# Mutational analysis of a nanobody designed against a Proteus HTH cro/C1-type domain-containing protein

Target, an HTH cro/C1-type domain-containing protein from Proteus (possibly a single domain of it): MKNKKKKIDIKIGHFIRQRRLVLGLNGKDLAEKLNLSQQQISRYERGECSFSFYTLILFLKALDEDINNYIKCFDFESYLNN

Starting binder, a 116-residue nanobody (VHH): QVQLQESGGGLVQPGGSLRLSCAASGDVSSLIFQGWYRQSPGKQRELVATISSEDITNHVYSVKGRFTISRENAKNAWYLQMNSLKPEDTGVYYCHAITRSEKNSWGQGTQVTVSS

Predicted complex (target, then binder):
Amino acid sequence: MKNKKKKIDIKIGHFIRQRRLVLGLNGKDLAEKLNLSQQQISRYERGECSFSFYTLILFLKALDEDINNYIKCFDFESYLNN
Amino acid sequence: QVQLQESGGGLVQPGGSLRLSCAASGDVSSLIFQGWYRQSPGKQRELVATISSEDITNHVYSVKGRFTISRENAKNAWYLQMNSLKPEDTGVYYCHAITRSEKNSWGQGTQVTVSS
């Protein structure tokens, strides 16, 4: 259980970081959009914080992504079948 | 700076396979993300797959189970194995990298055409 949750948090965090970097946003830019600190952004991106559904939507909106595109970019079944 | 060169594109029938390769040169020790994007005519460039320096991969759902990204650090190369190709996979495929200094690098693109 714990290892699967950590793997999901890491995968989501790395996706968020990759998308931020493709957009050319630094951590400060994303932090300002989300009213978070740069340290909190870094922790989410490294998978050290779990994403609530609400928080994930806020991140996706800040990255100009919708929830449907996010679902298309994740293979949730591979995590469940581990 | 990092320079990227794709190879392996071509014309293939539906159901066929191709393997794309990306060779990186220059300051290759600084890469933190490698990936593949594609662009179909009249559409925006879209993510296909990524791999991080910690070997965390992400694939878009439309290629799940058919495409696999991999990396060969000794050769400064990464690959996209494309199986069970569909006409919808037709497009220009670009390799992509992000450096530790957070700069994006792109290849020039290789054409993949899936047609009967």

The site centred on a target helix running through Ile10, Lys11, His14, Arg17, Gln18 and Leu21. The nanobody's CDR2 loop covered the end bearing Ile10 and His14, Phe33 of CDR1 lay across the middle, and CDR3 met the Leu21 end. From the nanobody framework, Tyr37 hydrogen-bonded to target Gln18 and Arg19, while Val60, Tyr61 and Lys64 reached a second target segment, from Lys72 to Glu77.

All structures and binding outcomes described here were computed, and none was measured. Residues are numbered sequentially along each chain rather than by an antibody scheme. Each variant was made from the best design available at that point, termed the current lead.

## T99A

Once T99A was made in CDR3, the binder was predicted to grip the target more tightly than the starting design did. Neither Thr99 nor Ala99 kept a steady contact with the target, so the contacts did not explain the gain, although an effect on loop conformation was possible. The variant became the current lead.

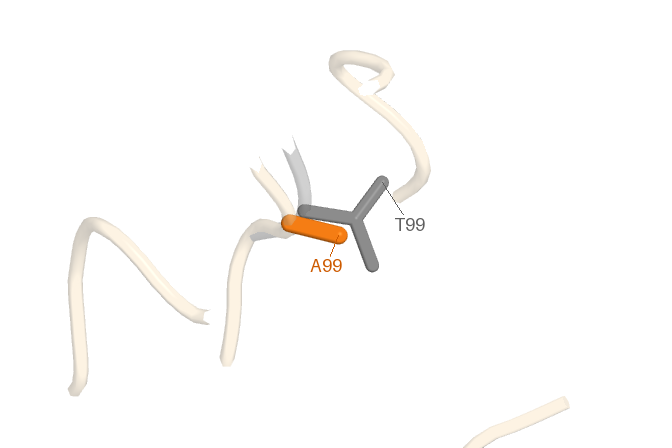
Close-up of T99A, with the old side chain in gray and the new one in orange; target residues, blue in the close-ups, are too distant to appear here. Each close-up shows one of several predicted models, with close polar atoms joined by dashes; some don't hold up in repeat predictions, and the text doesn't count them.

## E54R

With E54R in place in CDR2, the binder was expected to bind less well. Both Glu54 and Arg54 rested against target His14, but binder Ser52 lost its packing against His14, and binder Asn58 its packing against target Phe15. The charge reversal may have been unfavourable beside a target helix already rich in lysine and arginine. Glu54 was retained.

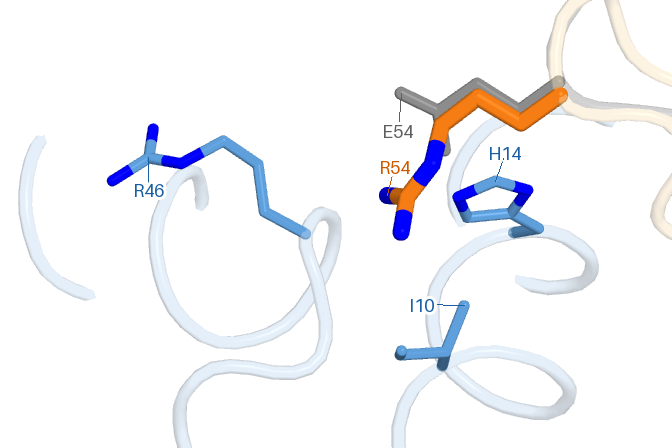
E54R with target Ile10, His14 and Arg46.

## N58D

Binding was evaluated for N58D in CDR2, which lowered the predicted affinity. Asn58 had hydrogen-bonded to the backbone of target Lys11 and touched Phe15, whereas Asp58 lay against Lys11 and formed a salt bridge with it. Elsewhere, binder Val60 gained contact with target Lys72 and binder Glu102 paired with target Arg20, while binder Ser52 stopped packing against target His14. The new salt bridges apparently did not repay the lost contacts or the cost of placing a charge near an aromatic surface. The mutation was discarded.

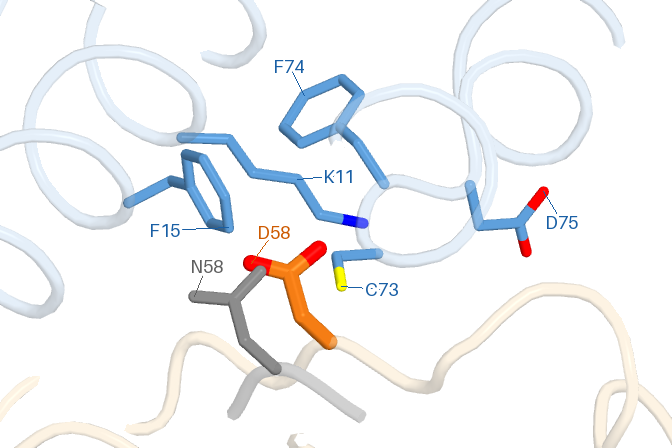
N58D with target Lys11, Phe15, Cys73, Phe74 and Asp75.

## I56V

Engineered into the current lead, the CDR2 mutation I56V tightened modelled binding. Valine, which is β-branched like isoleucine but one carbon smaller, covered the same target residues: Ile10, Lys11 and His14. The unchanged contacts offered no explanation for the improvement. Val56 was carried forward alongside Ala99.

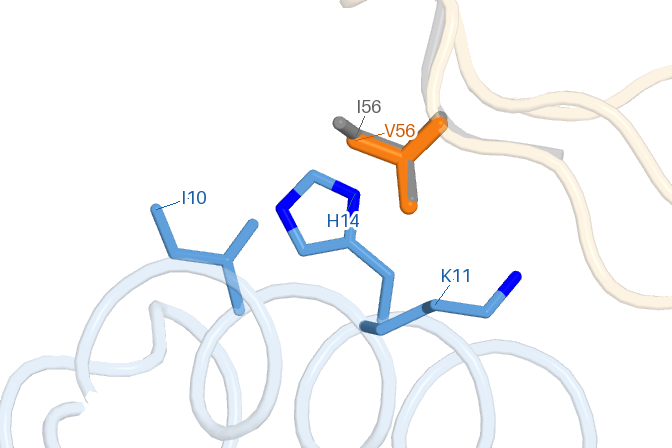
I56V with target Ile10, Lys11 and His14.

## N58F

The binder was altered by N58F in CDR2, and its predicted grip was thereby tightened. The hydrogen bond from Asn58 to the backbone of target Lys11 gave way to packing of the phenyl ring against target Phe15, Tyr70, Cys73 and Phe74. These residues formed a largely aromatic patch joining the two segments of the site. Together with the aspartate result, this suggested that the position benefited more from burying nonpolar surface than from polar pairing. Phe58 entered the current lead.

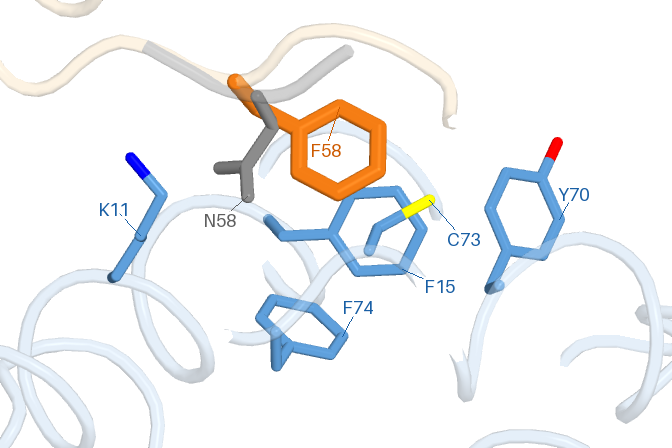
N58F with target Lys11, Phe15, Tyr70, Cys73 and Phe74.

## I32A/I98V/E102R

Once I32A in CDR1 and I98V/E102R in CDR3 were made, the binder was predicted to hold the target more tightly than the current lead did. Residue 32 only grazed target Arg17 and Leu21, before and after. Val98 kept the contact that Ile98 had made with target Leu21 and added Val22. Where Glu102 had packed against Leu21 alone, Arg102 also extended along target Gly24, Leu25 and Asn26 and hydrogen-bonded to the Gly24 backbone. The hydrogen bond from binder Asn104 moved from the backbone of target Leu21 to that of Val22.

Arginine's length and hydrogen-bond donors plausibly suited the loop beyond the target helix, but the gain could not be assigned to any one mutation. All three were carried forward.

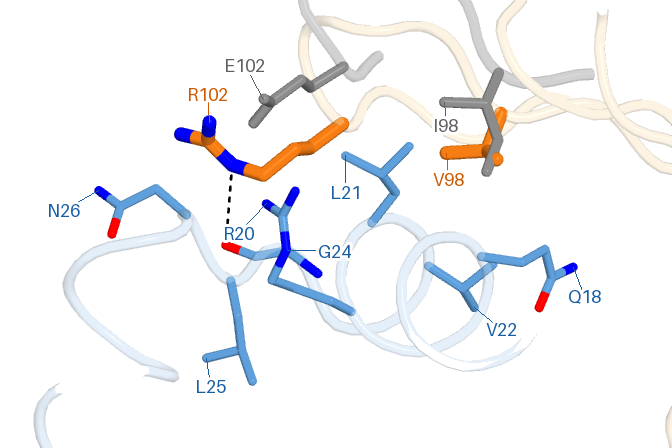
E102R and I98V with target Gln18, Arg20, Leu21, Val22, Gly24, Leu25 and Asn26.

## V56I

With V56I restoring isoleucine in CDR2, the binder was expected to bind about as well as before. Both side chains again contacted target Ile10, Lys11 and His14. The earlier advantage of valine was not evident in this background, suggesting that it depended on the surrounding sequence. The current lead kept Val56.

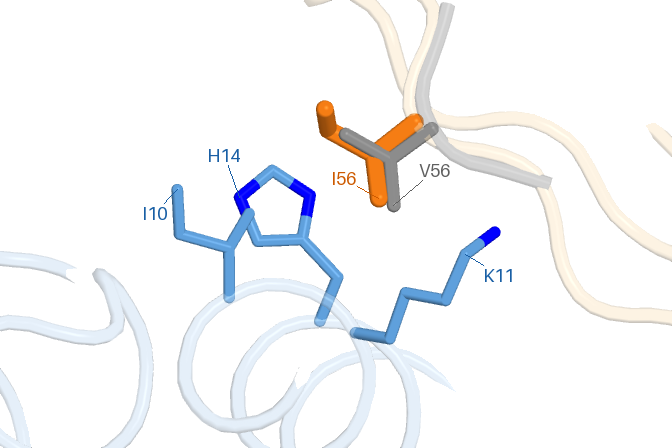
V56I with target Ile10, Lys11 and His14.

## R100K

Binding was evaluated for R100K in CDR3, which neither raised nor lowered the computed affinity appreciably. Arg100 had made only glancing contact with target Arg17 and Leu21, and Lys100 brushed Leu21 alone. The result was consistent with a charge-conserving exchange at the margin of the interface. Arg100 was retained.

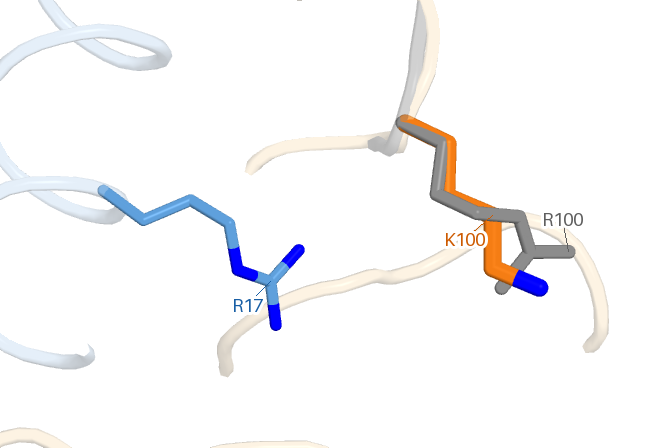
R100K with target Arg17.

## V98A

Introduced into the current lead, the CDR3 mutation V98A loosened predicted binding. Val98 had packed against target Leu21 and Val22, whereas Ala98 scarcely reached Leu21. Binder Ser52 also lost its packing against target His14. A single methyl group was probably too small to cover this hydrophobic pair, and the current lead was unchanged.

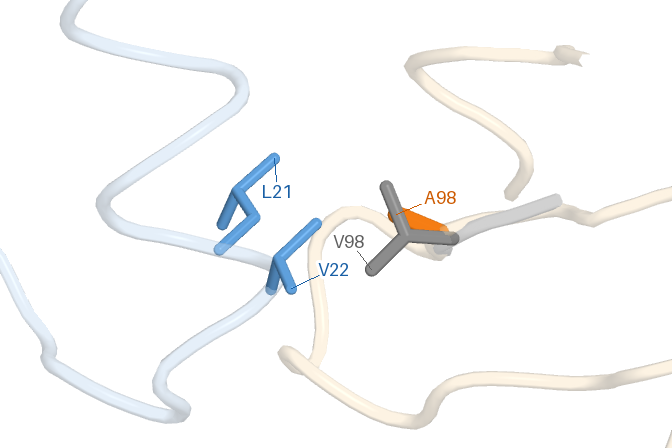
V98A with target Leu21 and Val22.

## H59I/V98W/N104L

The binder was altered by H59I in CDR2 and V98W/N104L in CDR3, and its modelled grip was greatly loosened. Residue 59 remained in marginal contact with target Cys73. Trp98 still covered target Leu21 and Val22 and added a hydrogen bond to the Leu21 backbone. Leu104, however, could not reproduce the hydrogen bond from Asn104 to the target Val22 backbone and made no lasting contact.

The nanobody also shifted on the target, losing the hydrogen bonds from its Tyr37 to target Gln18 and Arg19 and from its Ser52 to target His14. Bulk at position 98 or loss of the polar anchor at 104 might have displaced it, but these effects were not separated. The variant was discarded.

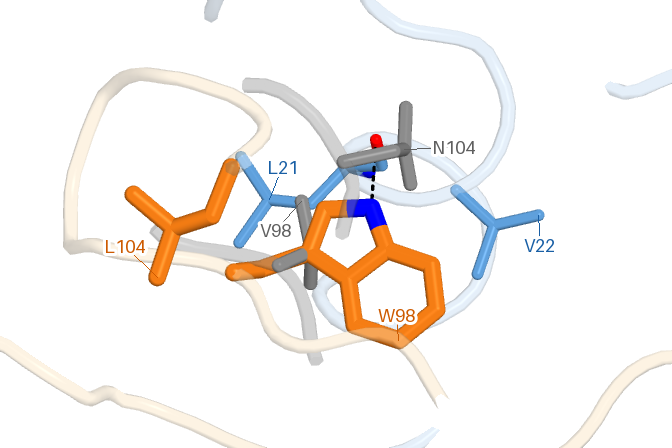
V98W and N104L with target Leu21 and Val22.

## A32L/T50I/R102M

Once A32L/T50I/R102M was made, with one mutation in each CDR, the binder was predicted to grip far more loosely than the current lead did. It could not be placed reliably on the target, so its new contacts were unknown. Previously, Ala32 had skimmed target Arg17 and Leu21, Thr50 had lain against Gln18, and Arg102 had engaged Leu21 and the loop from Gly24 to Asn26. Methionine lacked arginine's hydrogen-bond donors, and isoleucine may have crowded the polar Gln18, but no single cause could be established. None of the mutations was kept.

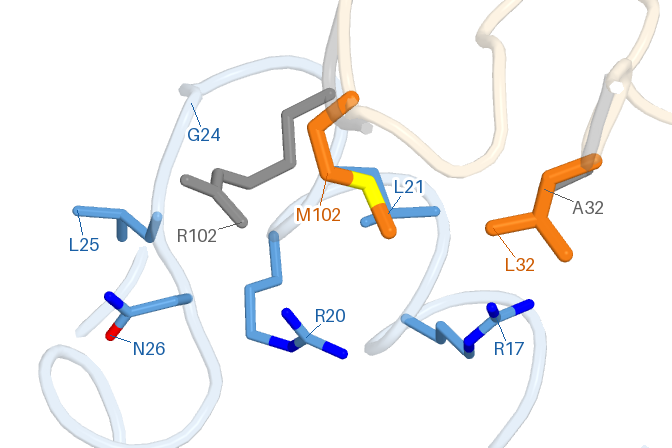
R102M and A32L, laid onto the earlier design's pose, with target Arg17, Arg20, Leu21, Gly24, Leu25 and Asn26.

## S52T/F58M/A99V

With S52T/F58M in CDR2 and A99V in CDR3, the binder was expected to bind much less well, and no dependable model of the complex emerged. In the current lead, Ser52 hydrogen-bonded to and packed against target His14, Phe58 occupied the aromatic patch, and Ala99 lightly touched target Leu21. An extra methyl group beside His14, or a flexible chain in place of the phenyl ring, could have disturbed CDR2. Valine also returned β-branching to position 99, where threonine had fared worse than alanine. These possibilities remained unresolved, and the variant was dropped.

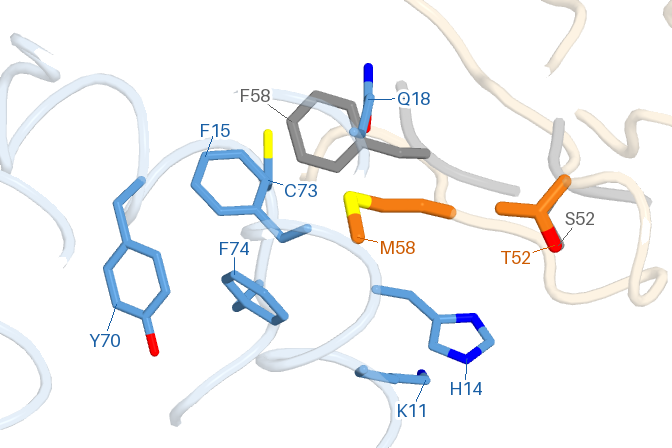
F58M and S52T with target Lys11, His14, Phe15, Gln18, Tyr70, Cys73 and Phe74.

## T57S

Binding was evaluated for T57S in CDR2, which left the predicted affinity about the same. Both residues made a backbone hydrogen bond to target Lys11, an interaction that presumably had no need of the threonine methyl group. Thr57 stayed in the current lead.

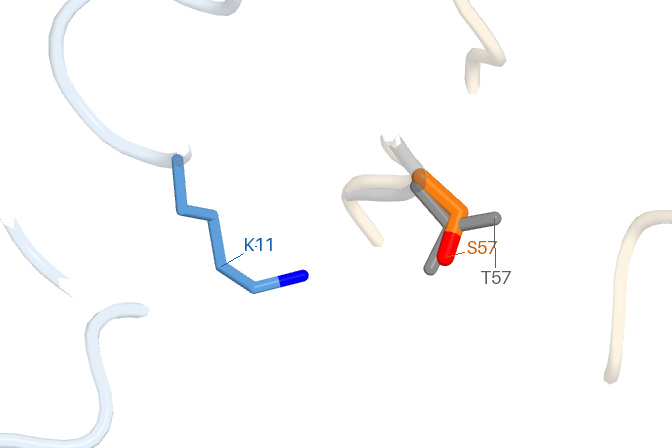
T57S with target Lys11.

## E54M/V56I/V98K

Engineered together into the current lead, E54M/V56I in CDR2 and V98K in CDR3 sharply weakened computed binding. The bound arrangement was too uncertain for contacts to be assigned. Beforehand, Glu54 had touched target His14, Val56 had covered Ile10, Lys11 and His14, and Val98 had met Leu21 and Val22. Because V56I alone had been neutral, the other mutations or their combination were the likelier cause. A lysine charge against the target's hydrophobic Leu21 and Val22 was a plausible liability, though it was not tested alone. The variant was not retained.

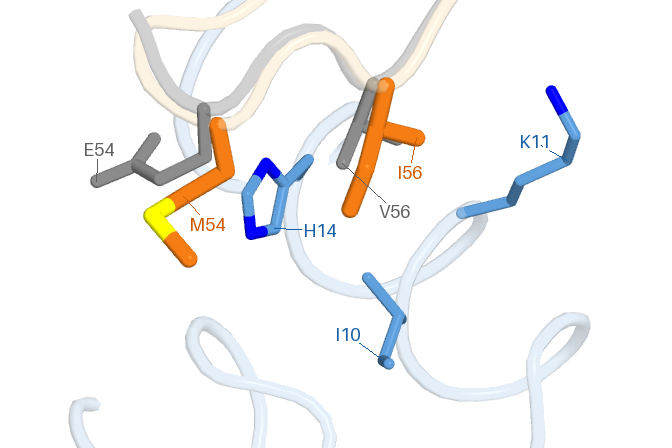
V56I and E54M, laid onto the earlier design's pose, with target Ile10, Lys11 and His14.

## E54W

The binder was altered by E54W in CDR2, and its predicted grip stayed much as it was. Trp54 rested against target His14, as Glu54 had. The position thus appeared to tolerate both bulk and the loss of negative charge, supporting the inference that arginine had been penalised for its positive charge. Glu54 was kept.

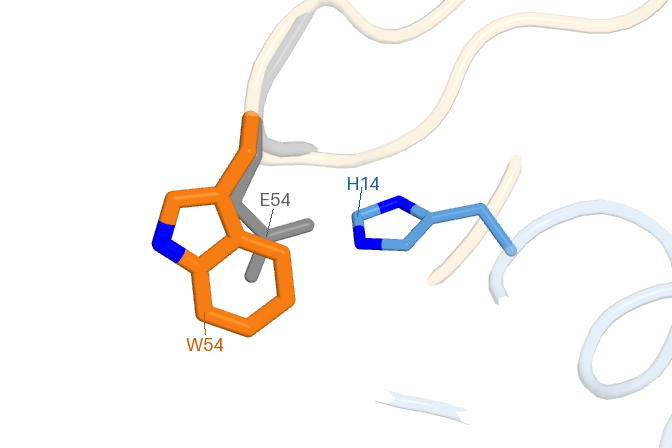
E54W with target His14.

## N104W

Once N104W was made in CDR3, the binder was predicted to hold the target far more weakly than the current lead did. Asn104 had hydrogen-bonded to the backbone of target Val22, whereas the variant yielded no trustworthy placement. The large indole probably could not fit where a compact amide had approached the end of the target helix. Asn104 was retained.

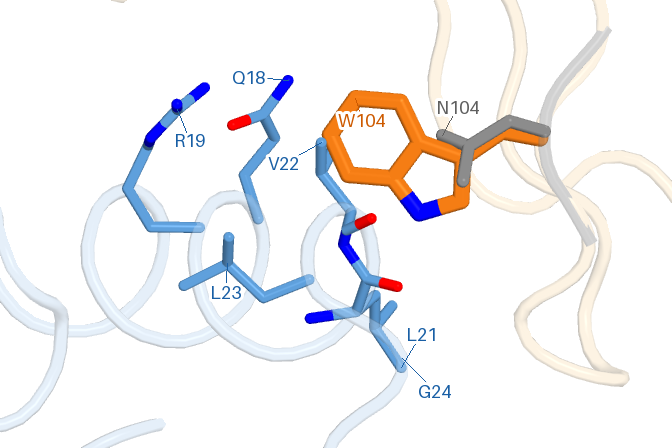
N104W, laid onto the earlier design's pose, with target Gln18, Arg19, Leu21, Val22, Leu23 and Gly24.

## F33L

With F33L in place in CDR1, the binder was expected to bind far less well. Phe33 had spanned target His14, Arg17, Gln18 and Leu21, but Leu33 reached only Gln18. Binder Thr50 gained a hydrogen bond to that glutamine while binder Tyr37 lost its own, and binder Ser52 lost both its hydrogen bond and its packing with target His14. Hydrophobicity alone therefore seemed insufficient: the broad, flat ring probably covered successive helical turns and kept neighbouring contacts aligned. The mutation was discarded.

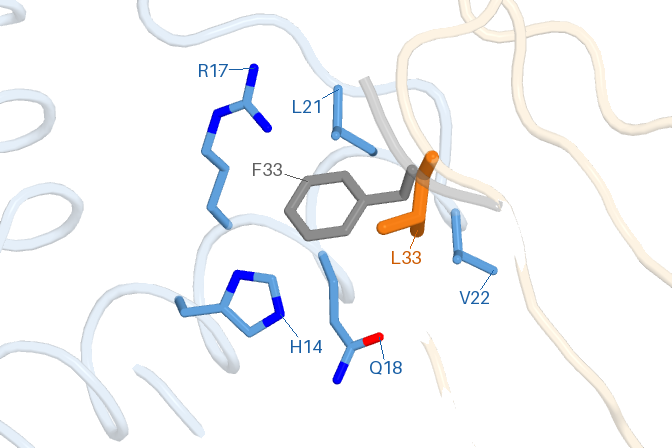
F33L with target His14, Arg17, Gln18, Leu21 and Val22.

## A99S

Binding was evaluated for A99S in CDR3, which made no clear difference to the modelled affinity. Alanine and serine each only grazed target Leu21, so the added hydroxyl apparently had little to gain or disturb. Ala99 was kept.

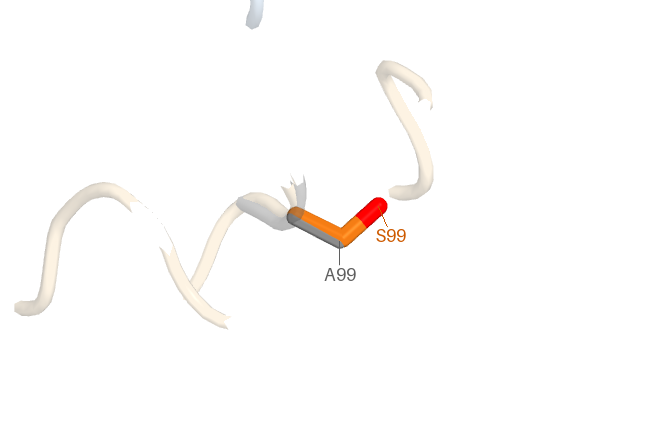
A99S, with no target residue near enough to be drawn.

## Resulting design

The best design overall carried I32A/I56V/N58F/I98V/T99A/E102R. It was predicted to bind far better than the starting nanobody, and its interface was modelled with confidence.

Final sequence: QVQLQESGGGLVQPGGSLRLSCAASGDVSSLAFQGWYRQSPGKQRELVATISSEDVTFHVYSVKGRFTISRENAKNAWYLQMNSLKPEDTGVYYCHAVARSRKNSWGQGTQVTVSS

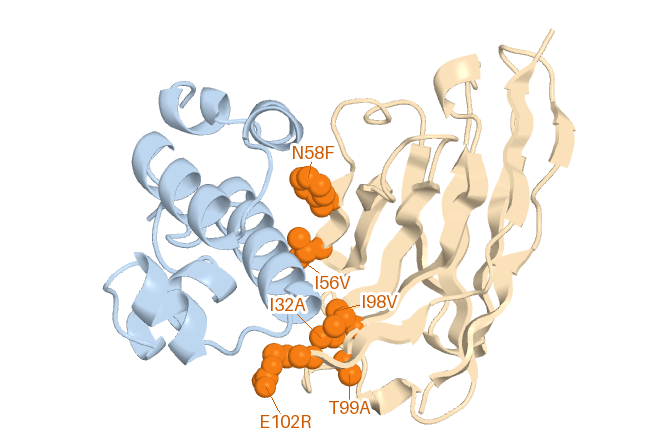
The whole final complex, with the target in pale blue, the binder in pale orange and the side chains that differ from the start as orange spheres.

## Predicted preferences of the target

The predictions favoured two aromatic anchors on the binder: Phe33 across the target helix from His14 to Leu21, and Phe58 against target Phe15, Tyr70, Cys73 and Phe74. They also favoured a medium-sized aliphatic residue at binder position 98, facing target Leu21 and Val22, and valine or, in the later background, isoleucine at position 56.

Around this packing, the best model placed hydrogen bonds from binder Tyr37 to target Gln18 and Arg19, from binder Ser52 to target His14, and from binder Asn104 to the target Val22 backbone. Binder Arg102 extended the interface onto the target's Gly24 loop, although its benefit was seen only in combination. Binder positions 54, 57, 99 and 100 accepted tryptophan, serine, serine and lysine, respectively, with little predicted change.

The predictions disfavoured shrinking binder Phe33 or Val98, placing arginine at position 54 or aspartate at 58, and replacing Asn104 with a bulky hydrophobic residue. They did not reward new salt bridges or hydrogen bonds that came at the expense of established contacts along the target helix.